# Side-chain substitutions in a minibinder against a Corynebacterium PE family protein

The target was a PE family protein from Corynebacterium.

Target sequence: MAGMHADLDAIRAALQQAHDEVSTLRRIAEKDSPFFPVSAAGAGFAERGERLAAALEEVQQGTIRRLEARLRHFDQIAAATDAIEGTEEENVGELSRNDIG

Starting minibinder: MTYEELKALAGKGTSTDEIQFFWFAYFLMANIDEFSPEQRDDLRALVEYLRKKYPGSPLLKEIEGF

Modelled complex:
């Protein structure tokens, strides 16, 4: 039991670190995306430039979506860790999440 | 490569429009594996357009691989 709590604490620390790192990457992807410089392109390249910008936006949204999915996965792992700890607390007779529900 | 690094390579006196246009092209090339063949053709056309529009630009070296 004591070894399990230490293991769960280590897992939570790693999850928090991974979550922080991925959250930072998501913010960077949202903030620093390049945009099509319409004024610089002029009429000579506007149509192709706009198609390329749309393609790039799709790539960036896919990247952001994948990073968001990783954050949700970390949250799911954290919830599973809490459920494991809650099962141990039920064995000792402590209040469970189901009573609040 | 960062936007600030590209700006430094361009040198003082280079217009913001030129720097942003090359940054757009460079960023697209960094993601080239995400694009269809048609989109890659558009990117090649962008590179040729930049060569014509900014023929003496030091930034041309950064897009030569495409």
């Amino acid at each position: 039991m004591a070894g399990m709590h230490a293991d769960l604490d280590a897992i939570r620390a790693a999850l928090q670190q991974a979550h922080d790192e991925v959250s930072t990457l998501r913010r960077i992807a949202e903030k620093d995306s390049p945009f099509f410089p319409v004024s610089a392109a002029g009429a000579g390249f506007a149509e192709r430039g706009e198609r390329l910008a749309a393609a790039l936006e799709e790539v960036q949204q896919g990247t952001i979506r994948r990073l968001e999915a990783r954050l949700r996965h970390f949250d799911q792992i954290a919830a599973a860790t809490d459920a494991i700890e809650g099962t141990e607390e039920e064995n000792v007779g402590e209040l469970s999440r189901n009573d609040i529900g | 490569m960062t936007y600030e690094e590209l700006k430094a390579l361009a040198g003082k006196g280079t217009s913001t429009d030129e720097i942003q246009f090359f940054w757009f092209a460079y960023f697209l090339m960094a993601n080239i594996d995400e694009f269809s063949p048609e989109q890659r053709d558009d990117l090649r056309a962008l590179v040729e357009y930049l060569r014509k529009k900014y023929p003496g630009s030091p930034l041309l070296k950064e897009i030569e691989g495409f």

All structures and binding outcomes here are predictions drawn from modeled interfaces, not measurements.

1. Swapping in W23H made the minibinder a far stronger predicted binder. On the binder's second helix, tryptophan had rested against target P34. Histidine kept that contact and hydrogen-bonded to target D32, which binder T2 and the backbone of Y3 now also engaged, while binder Q20 reached target P37. A compact polar ring probably suited this acidic loop better than a bulky indole. This became the working design.

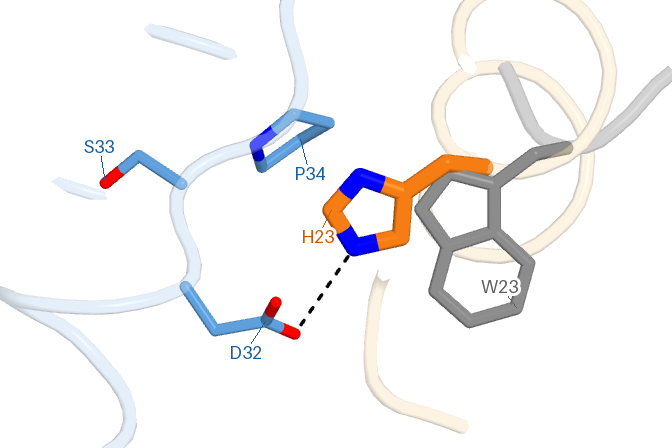
Binder W23H beside target D32, S33 and P34, with the old side chain gray, the new one orange and target residues blue. Here and below, any dashes link polar atoms that lie close in one sampled model; the text goes by what most predictions agree on, which may be fewer bonds.

2. As a result of F21L, predicted affinity was lost. Leucine, on the second helix, still met target P37, A40 and A41 but fell short of F36, and the binder's hydrogen bonds to target D32 disappeared. Hydrophobicity without the ring's reach seemed insufficient, and the working design kept F21.

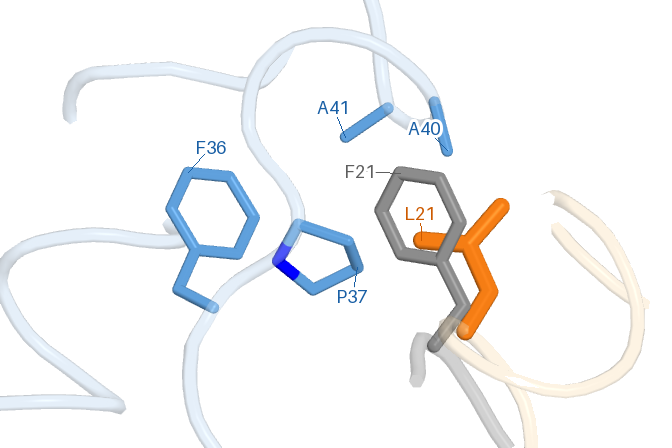
Binder F21L with target F36, P37, A40 and A41.

3. F27H, within the binder's second helix, was predicted to favor binding. Phenylalanine had touched target P34, L56 and Q60, whereas histidine touched only P34 and L56. A more polar ring may have been more comfortable near the acidic loop, but the contacts alone did not explain the gain. F27H joined W23H in the working design.

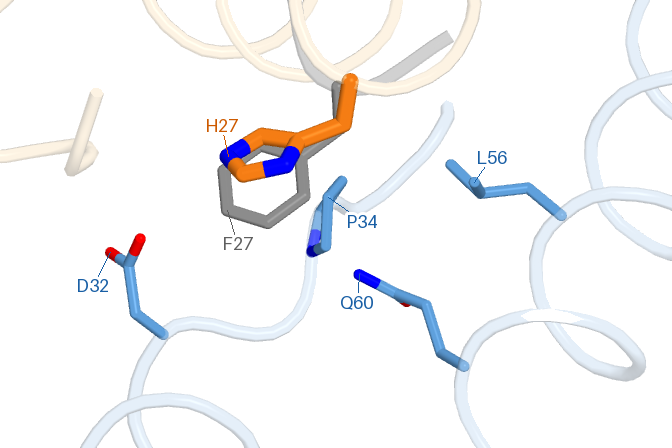
Binder F27H with target D32, P34, L56 and Q60.

4. The Y3F+K12P+L43I variant's modeled engagement with the target remained about steady. Binder position 3, in the first helix, bonded to target D32 through its backbone, so the bond survived removal of the tyrosine hydroxyl. Loop position 12 had no lasting target contact before or after. In the third helix, binder I43 settled against target L52 as binder L46 left it, possibly an even trade. None of these substitutions was kept.

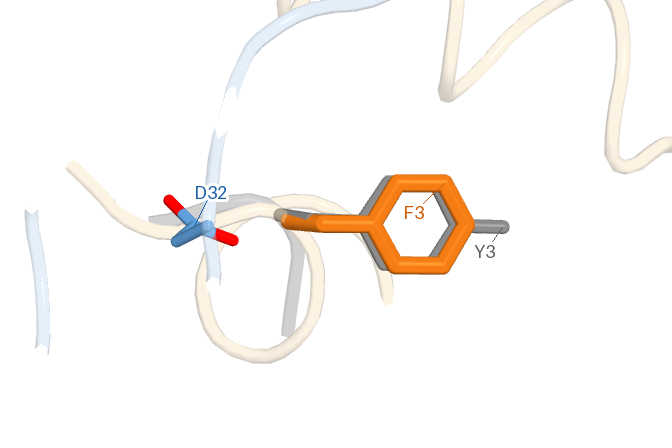
Binder Y3F with target D32.

5. Introducing Y3E+H23R+K53L brought a steep decline in predicted binding. Binder R23 formed a salt bridge with target D32 but gave up histidine's close fit against D32 and P34. Binder E3 lost the backbone bond to target D32, perhaps through repulsion between like charges, and binder L53 could not reproduce lysine's hydrogen bond to the target A40 backbone. No single substitution could be blamed, but the salt bridge evidently did not offset the losses. The working design stood.

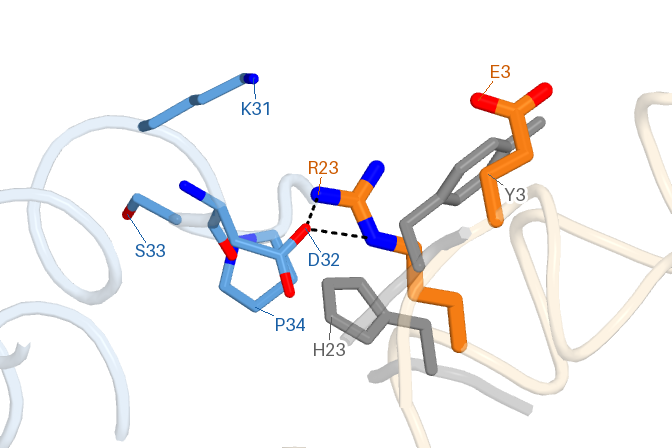
Binder H23R+Y3E with target K31, D32, S33 and P34.

6. In summary, Q20V was a neutral change in predicted binding. On the second helix, valine lay against target F35 and P37 as glutamine had, although binder F24 slipped off target P34. The glutamine amide apparently added little, and the substitution was not carried forward.

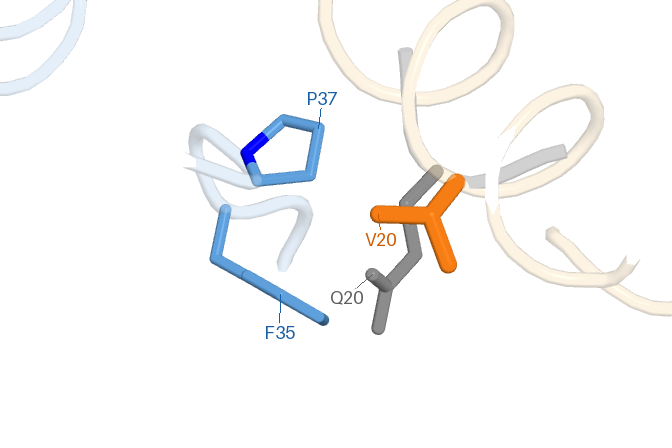
Binder Q20V with target F35 and P37.

7. Swapping in D17E+Y49L+S57N gave a stronger predicted binder. On the second helix, the longer E17 kept its contact with target A40 and added a hydrogen bond to target S39. On the third, L49 gave up tyrosine's bond to the target A41 backbone but still covered target A41 and F45, while binder K53 nestled against target A40. Binder loop position 57 made no sustained contact in either form. This design alone could not apportion the credit, and all three substitutions entered the working design.

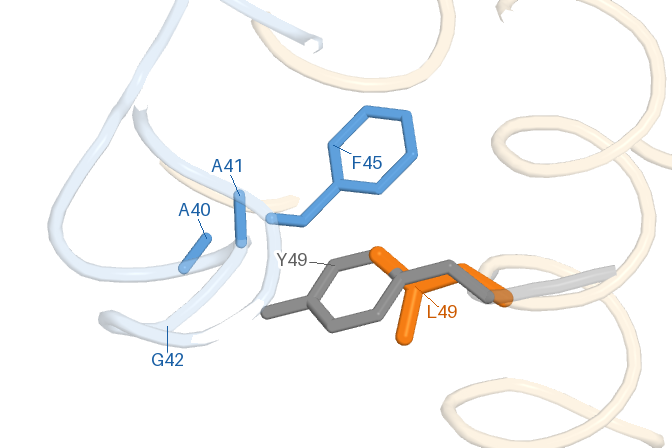
Binder Y49L with target A40, A41, G42 and F45.

8. As a result of F24N, a great deal of predicted affinity was lost. From the middle of the second helix, phenylalanine had spanned F35 and F36 in the target's loop and L52, A53 and L56 in its helix. Asparagine hydrogen-bonded to the target F35 backbone but otherwise retained only F36 and L56, and the binder's hydrogen bonds to target D32 broke. A new salt bridge from binder D41 to target R48 did not compensate. The small amide probably left a hydrophobic hollow underfilled, and F24 stayed.

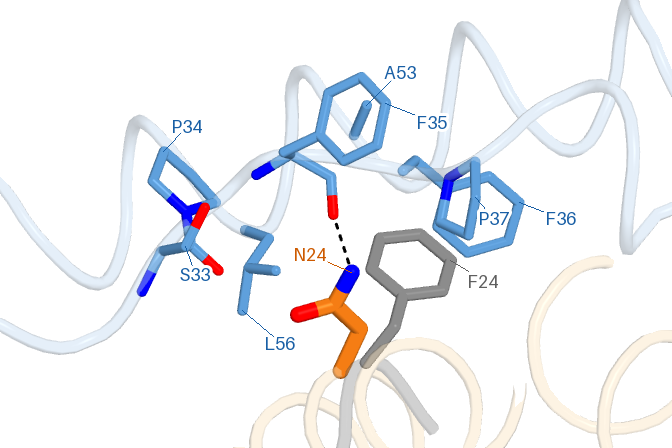
Binder F24N with target S33, P34, F35, F36, P37, A53 and L56.

9. L46D, within the binder's third helix, was predicted to disfavor binding heavily. Leucine had sat against target F45 and L52. The variant could not be placed reliably on the target, so its contacts were unknown. The cost of burying a charge against nonpolar side chains was a plausible cause, and the substitution was dropped.

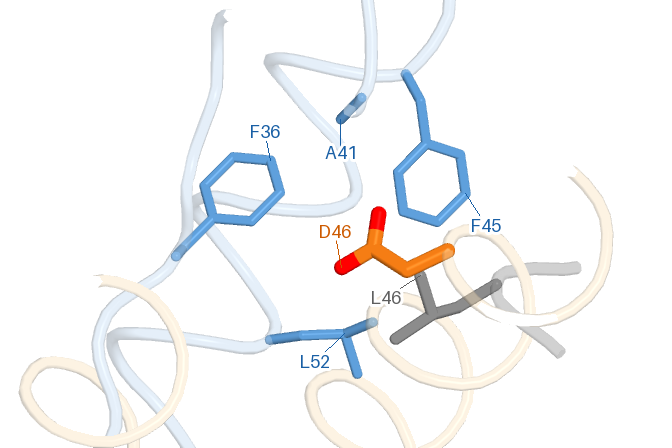
Binder L46D, overlaid on the working design's pose, with target F36, A41, F45 and L52.

10. The T2S+E17D+L46F variant's predicted engagement with the target faded. Binder S2 only grazed target D32, where threonine had fitted closely, and binder D17 lacked the bond to target S39. Binder F46 kept target F45 but exchanged L52 for F36, while binder F24, L49 and K53 each lost some contact. The larger ring may have crowded the interface, though its effect was not isolated. The working design was unchanged.

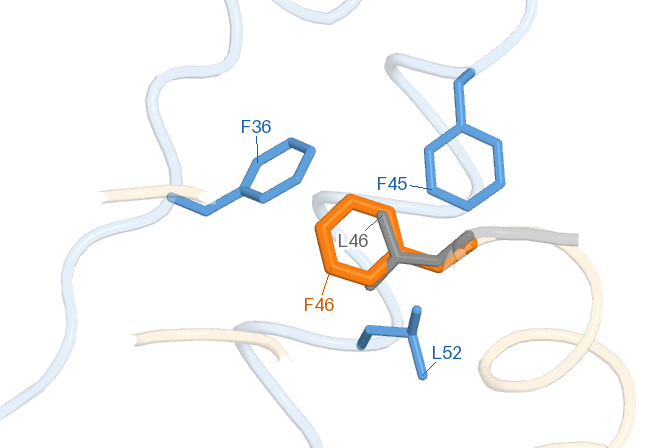
Binder L46F with target F36, F45 and L52.

11. Introducing E17F produced a decline in computed binding. Phenylalanine still touched target A40 but had no polar group to bond with target S39, and binder K53 no longer lay snugly against target A40. This position seemed to prefer a hydrogen-bond acceptor to hydrophobic bulk, and E17 was retained.

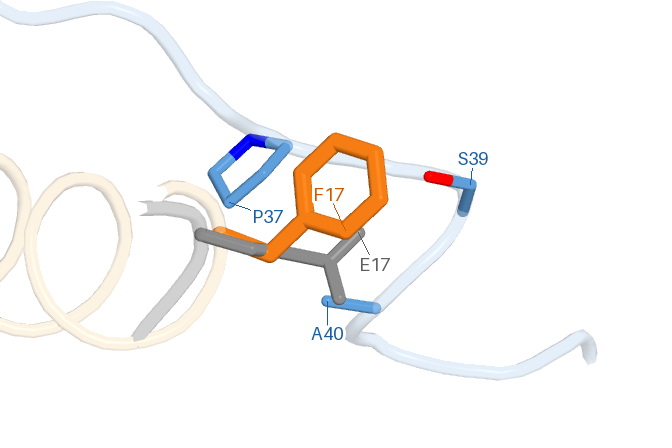
Binder E17F with target P37, S39 and A40.

12. E17D on its own amounted to a neutral change in predicted affinity. Aspartate lost glutamate's contact with target A40 but this time bonded to target S39, so either acid appeared adequate. By inference, the gain in design 7 owed more to Y49L or S57N, and the loss in design 10 more to T2S or L46F. The working design kept glutamate.

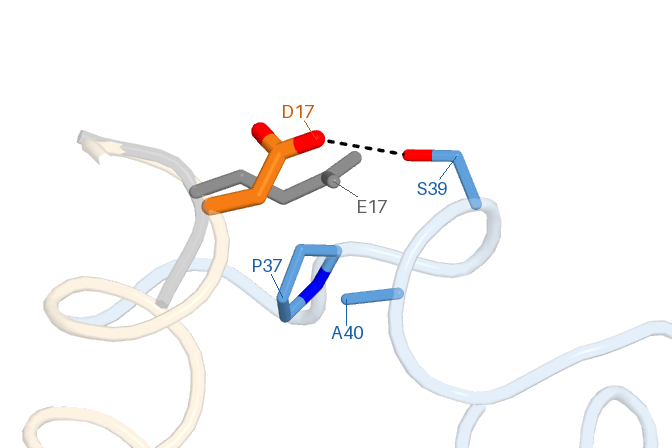
Binder E17D with target P37, S39 and A40.

13. Swapping in Q20G left an about equally good predicted binder. In the working design, glutamine only brushed target F35 and P37, and glycine brushed F35 alone. As with valine earlier, there seemed to be little at stake in this side chain. The substitution was not adopted.

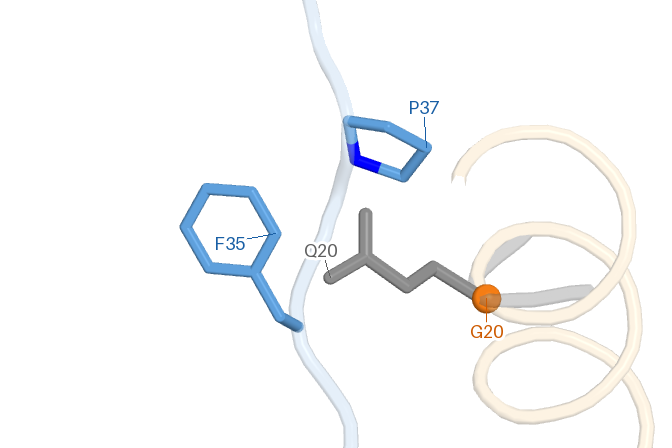
Binder Q20G with target F35 and P37.

14. As a result of D41L, predicted affinity was neither appreciably gained nor lost. Both aspartate and leucine at this third-helix position merely skimmed target R48. An acid near an arginine apparently contributed little without a settled salt bridge. The working design kept D41.

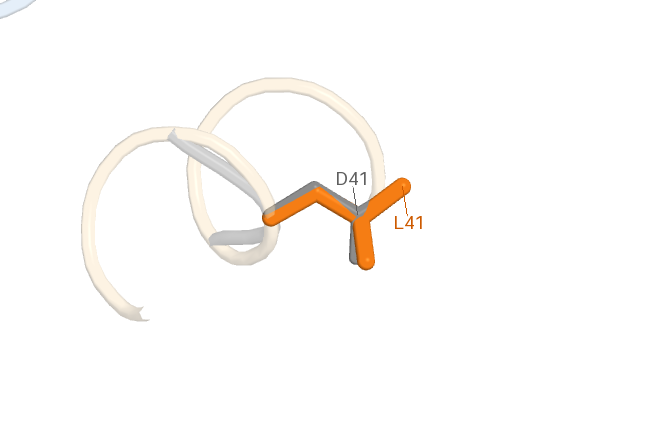
Binder D41L, with no target residue near enough to be drawn.

15. F21N, within the binding face of the second helix, disfavored modeled binding. Of the phenylalanine's target partners, F36, P37, A40 and A41, asparagine held only P37. Together with F21L, this suggested that the patch needed a broad nonpolar ring to cover it. F21 remained in place.

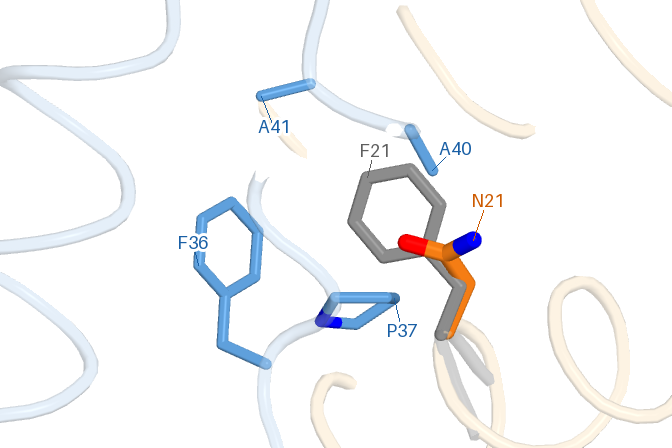
Binder F21N with target F36, P37, A40 and A41.

16. The H23N variant's predicted engagement with the target faded sharply. Asparagine made only glancing contact with target D32 and P34, losing histidine's hydrogen bond, and binder T2 and Y3 also let go of target D32. Polarity alone was evidently not enough: histidine probably offered a reach and shape that tryptophan, arginine and asparagine did not match. H23 was kept.

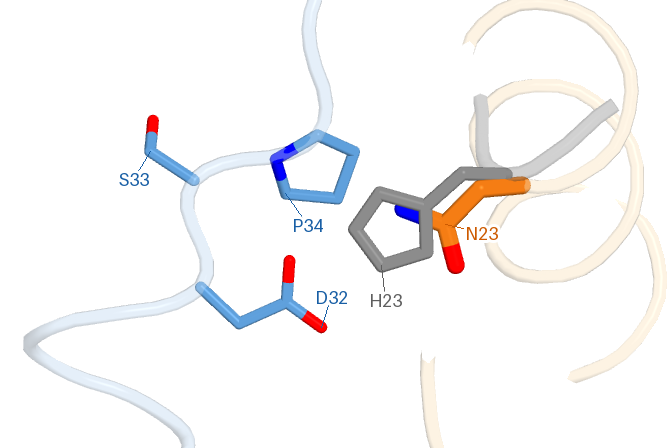
Binder H23N with target D32, S33 and P34.

17. Introducing F21L+H27R+G65P led to a decline in predicted binding. Binder L21 again missed target F36. Binder R27 kept target L56 but left P34 for a salt bridge and backbone hydrogen bond with target D32, seemingly at the expense of the interactions that binder T2, Y3 and H23 had made there. Position 65, in the binder's fourth helix, had no persistent target contact either way. F21L had been unfavorable alone in design 2 and may have been enough to cause the decline. None of the three was kept.

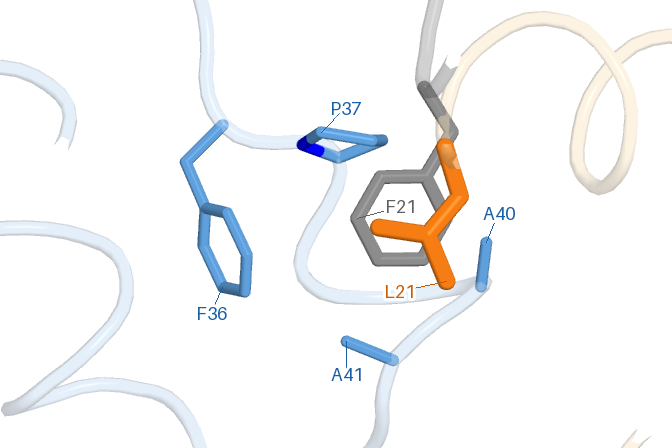
Binder F21L with target F36, P37, A40 and A41.

The best overall was design 7, which carried D17E+W23H+F27H+Y49L+S57N relative to the start. It was predicted to bind far better than the starting minibinder, and its interface was modeled with confidence.

Final sequence: MTYEELKALAGKGTSTEEIQFFHFAYHLMANIDEFSPEQRDDLRALVELLRKKYPGNPLLKEIEGF

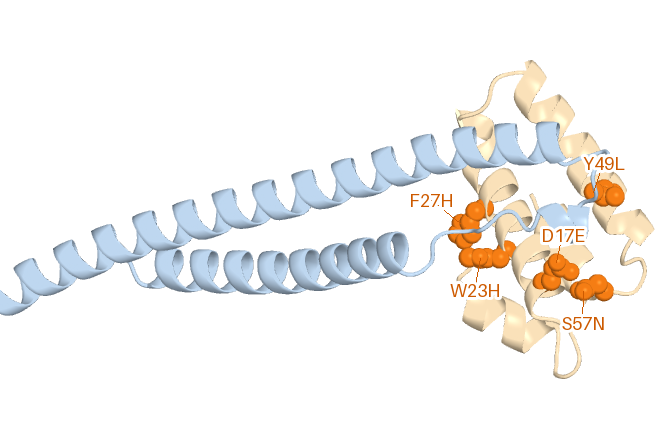
The whole final complex, with the target pale blue, the binder pale orange and side chains that differ from the start as orange spheres.

Against this target, the predictions favored a hydrophobic center with well-placed polar groups around it. The binder's second helix did best with phenylalanine at 21, covering target F36, P37, A40 and A41, and at 24, bridging the target's loop and helix. On the third helix, leucine was preferred at 46, against target F45 and L52. Leucine also served at 49, although it was never tested alone.

Among the polar positions, the predictions most clearly favored histidine at binder 23, holding target D32 together with binder T2 and the Y3 backbone. They also favored histidine at 27 and either acid at 17, near target S39. Binder D42 formed salt bridges with target R48 and R51, and binder K53 bonded to the target A40 backbone, but neither contribution was isolated. Binder positions 20 and 41 tolerated the substitutions tried.

The changes to avoid, by these predictions, were smaller side chains at binder 21, a small polar or charged group at 24 or 46, an aromatic ring at 17, and replacement of histidine at 23. Designs that gained a salt bridge while giving up close packing and established hydrogen bonds were consistently predicted to bind more weakly.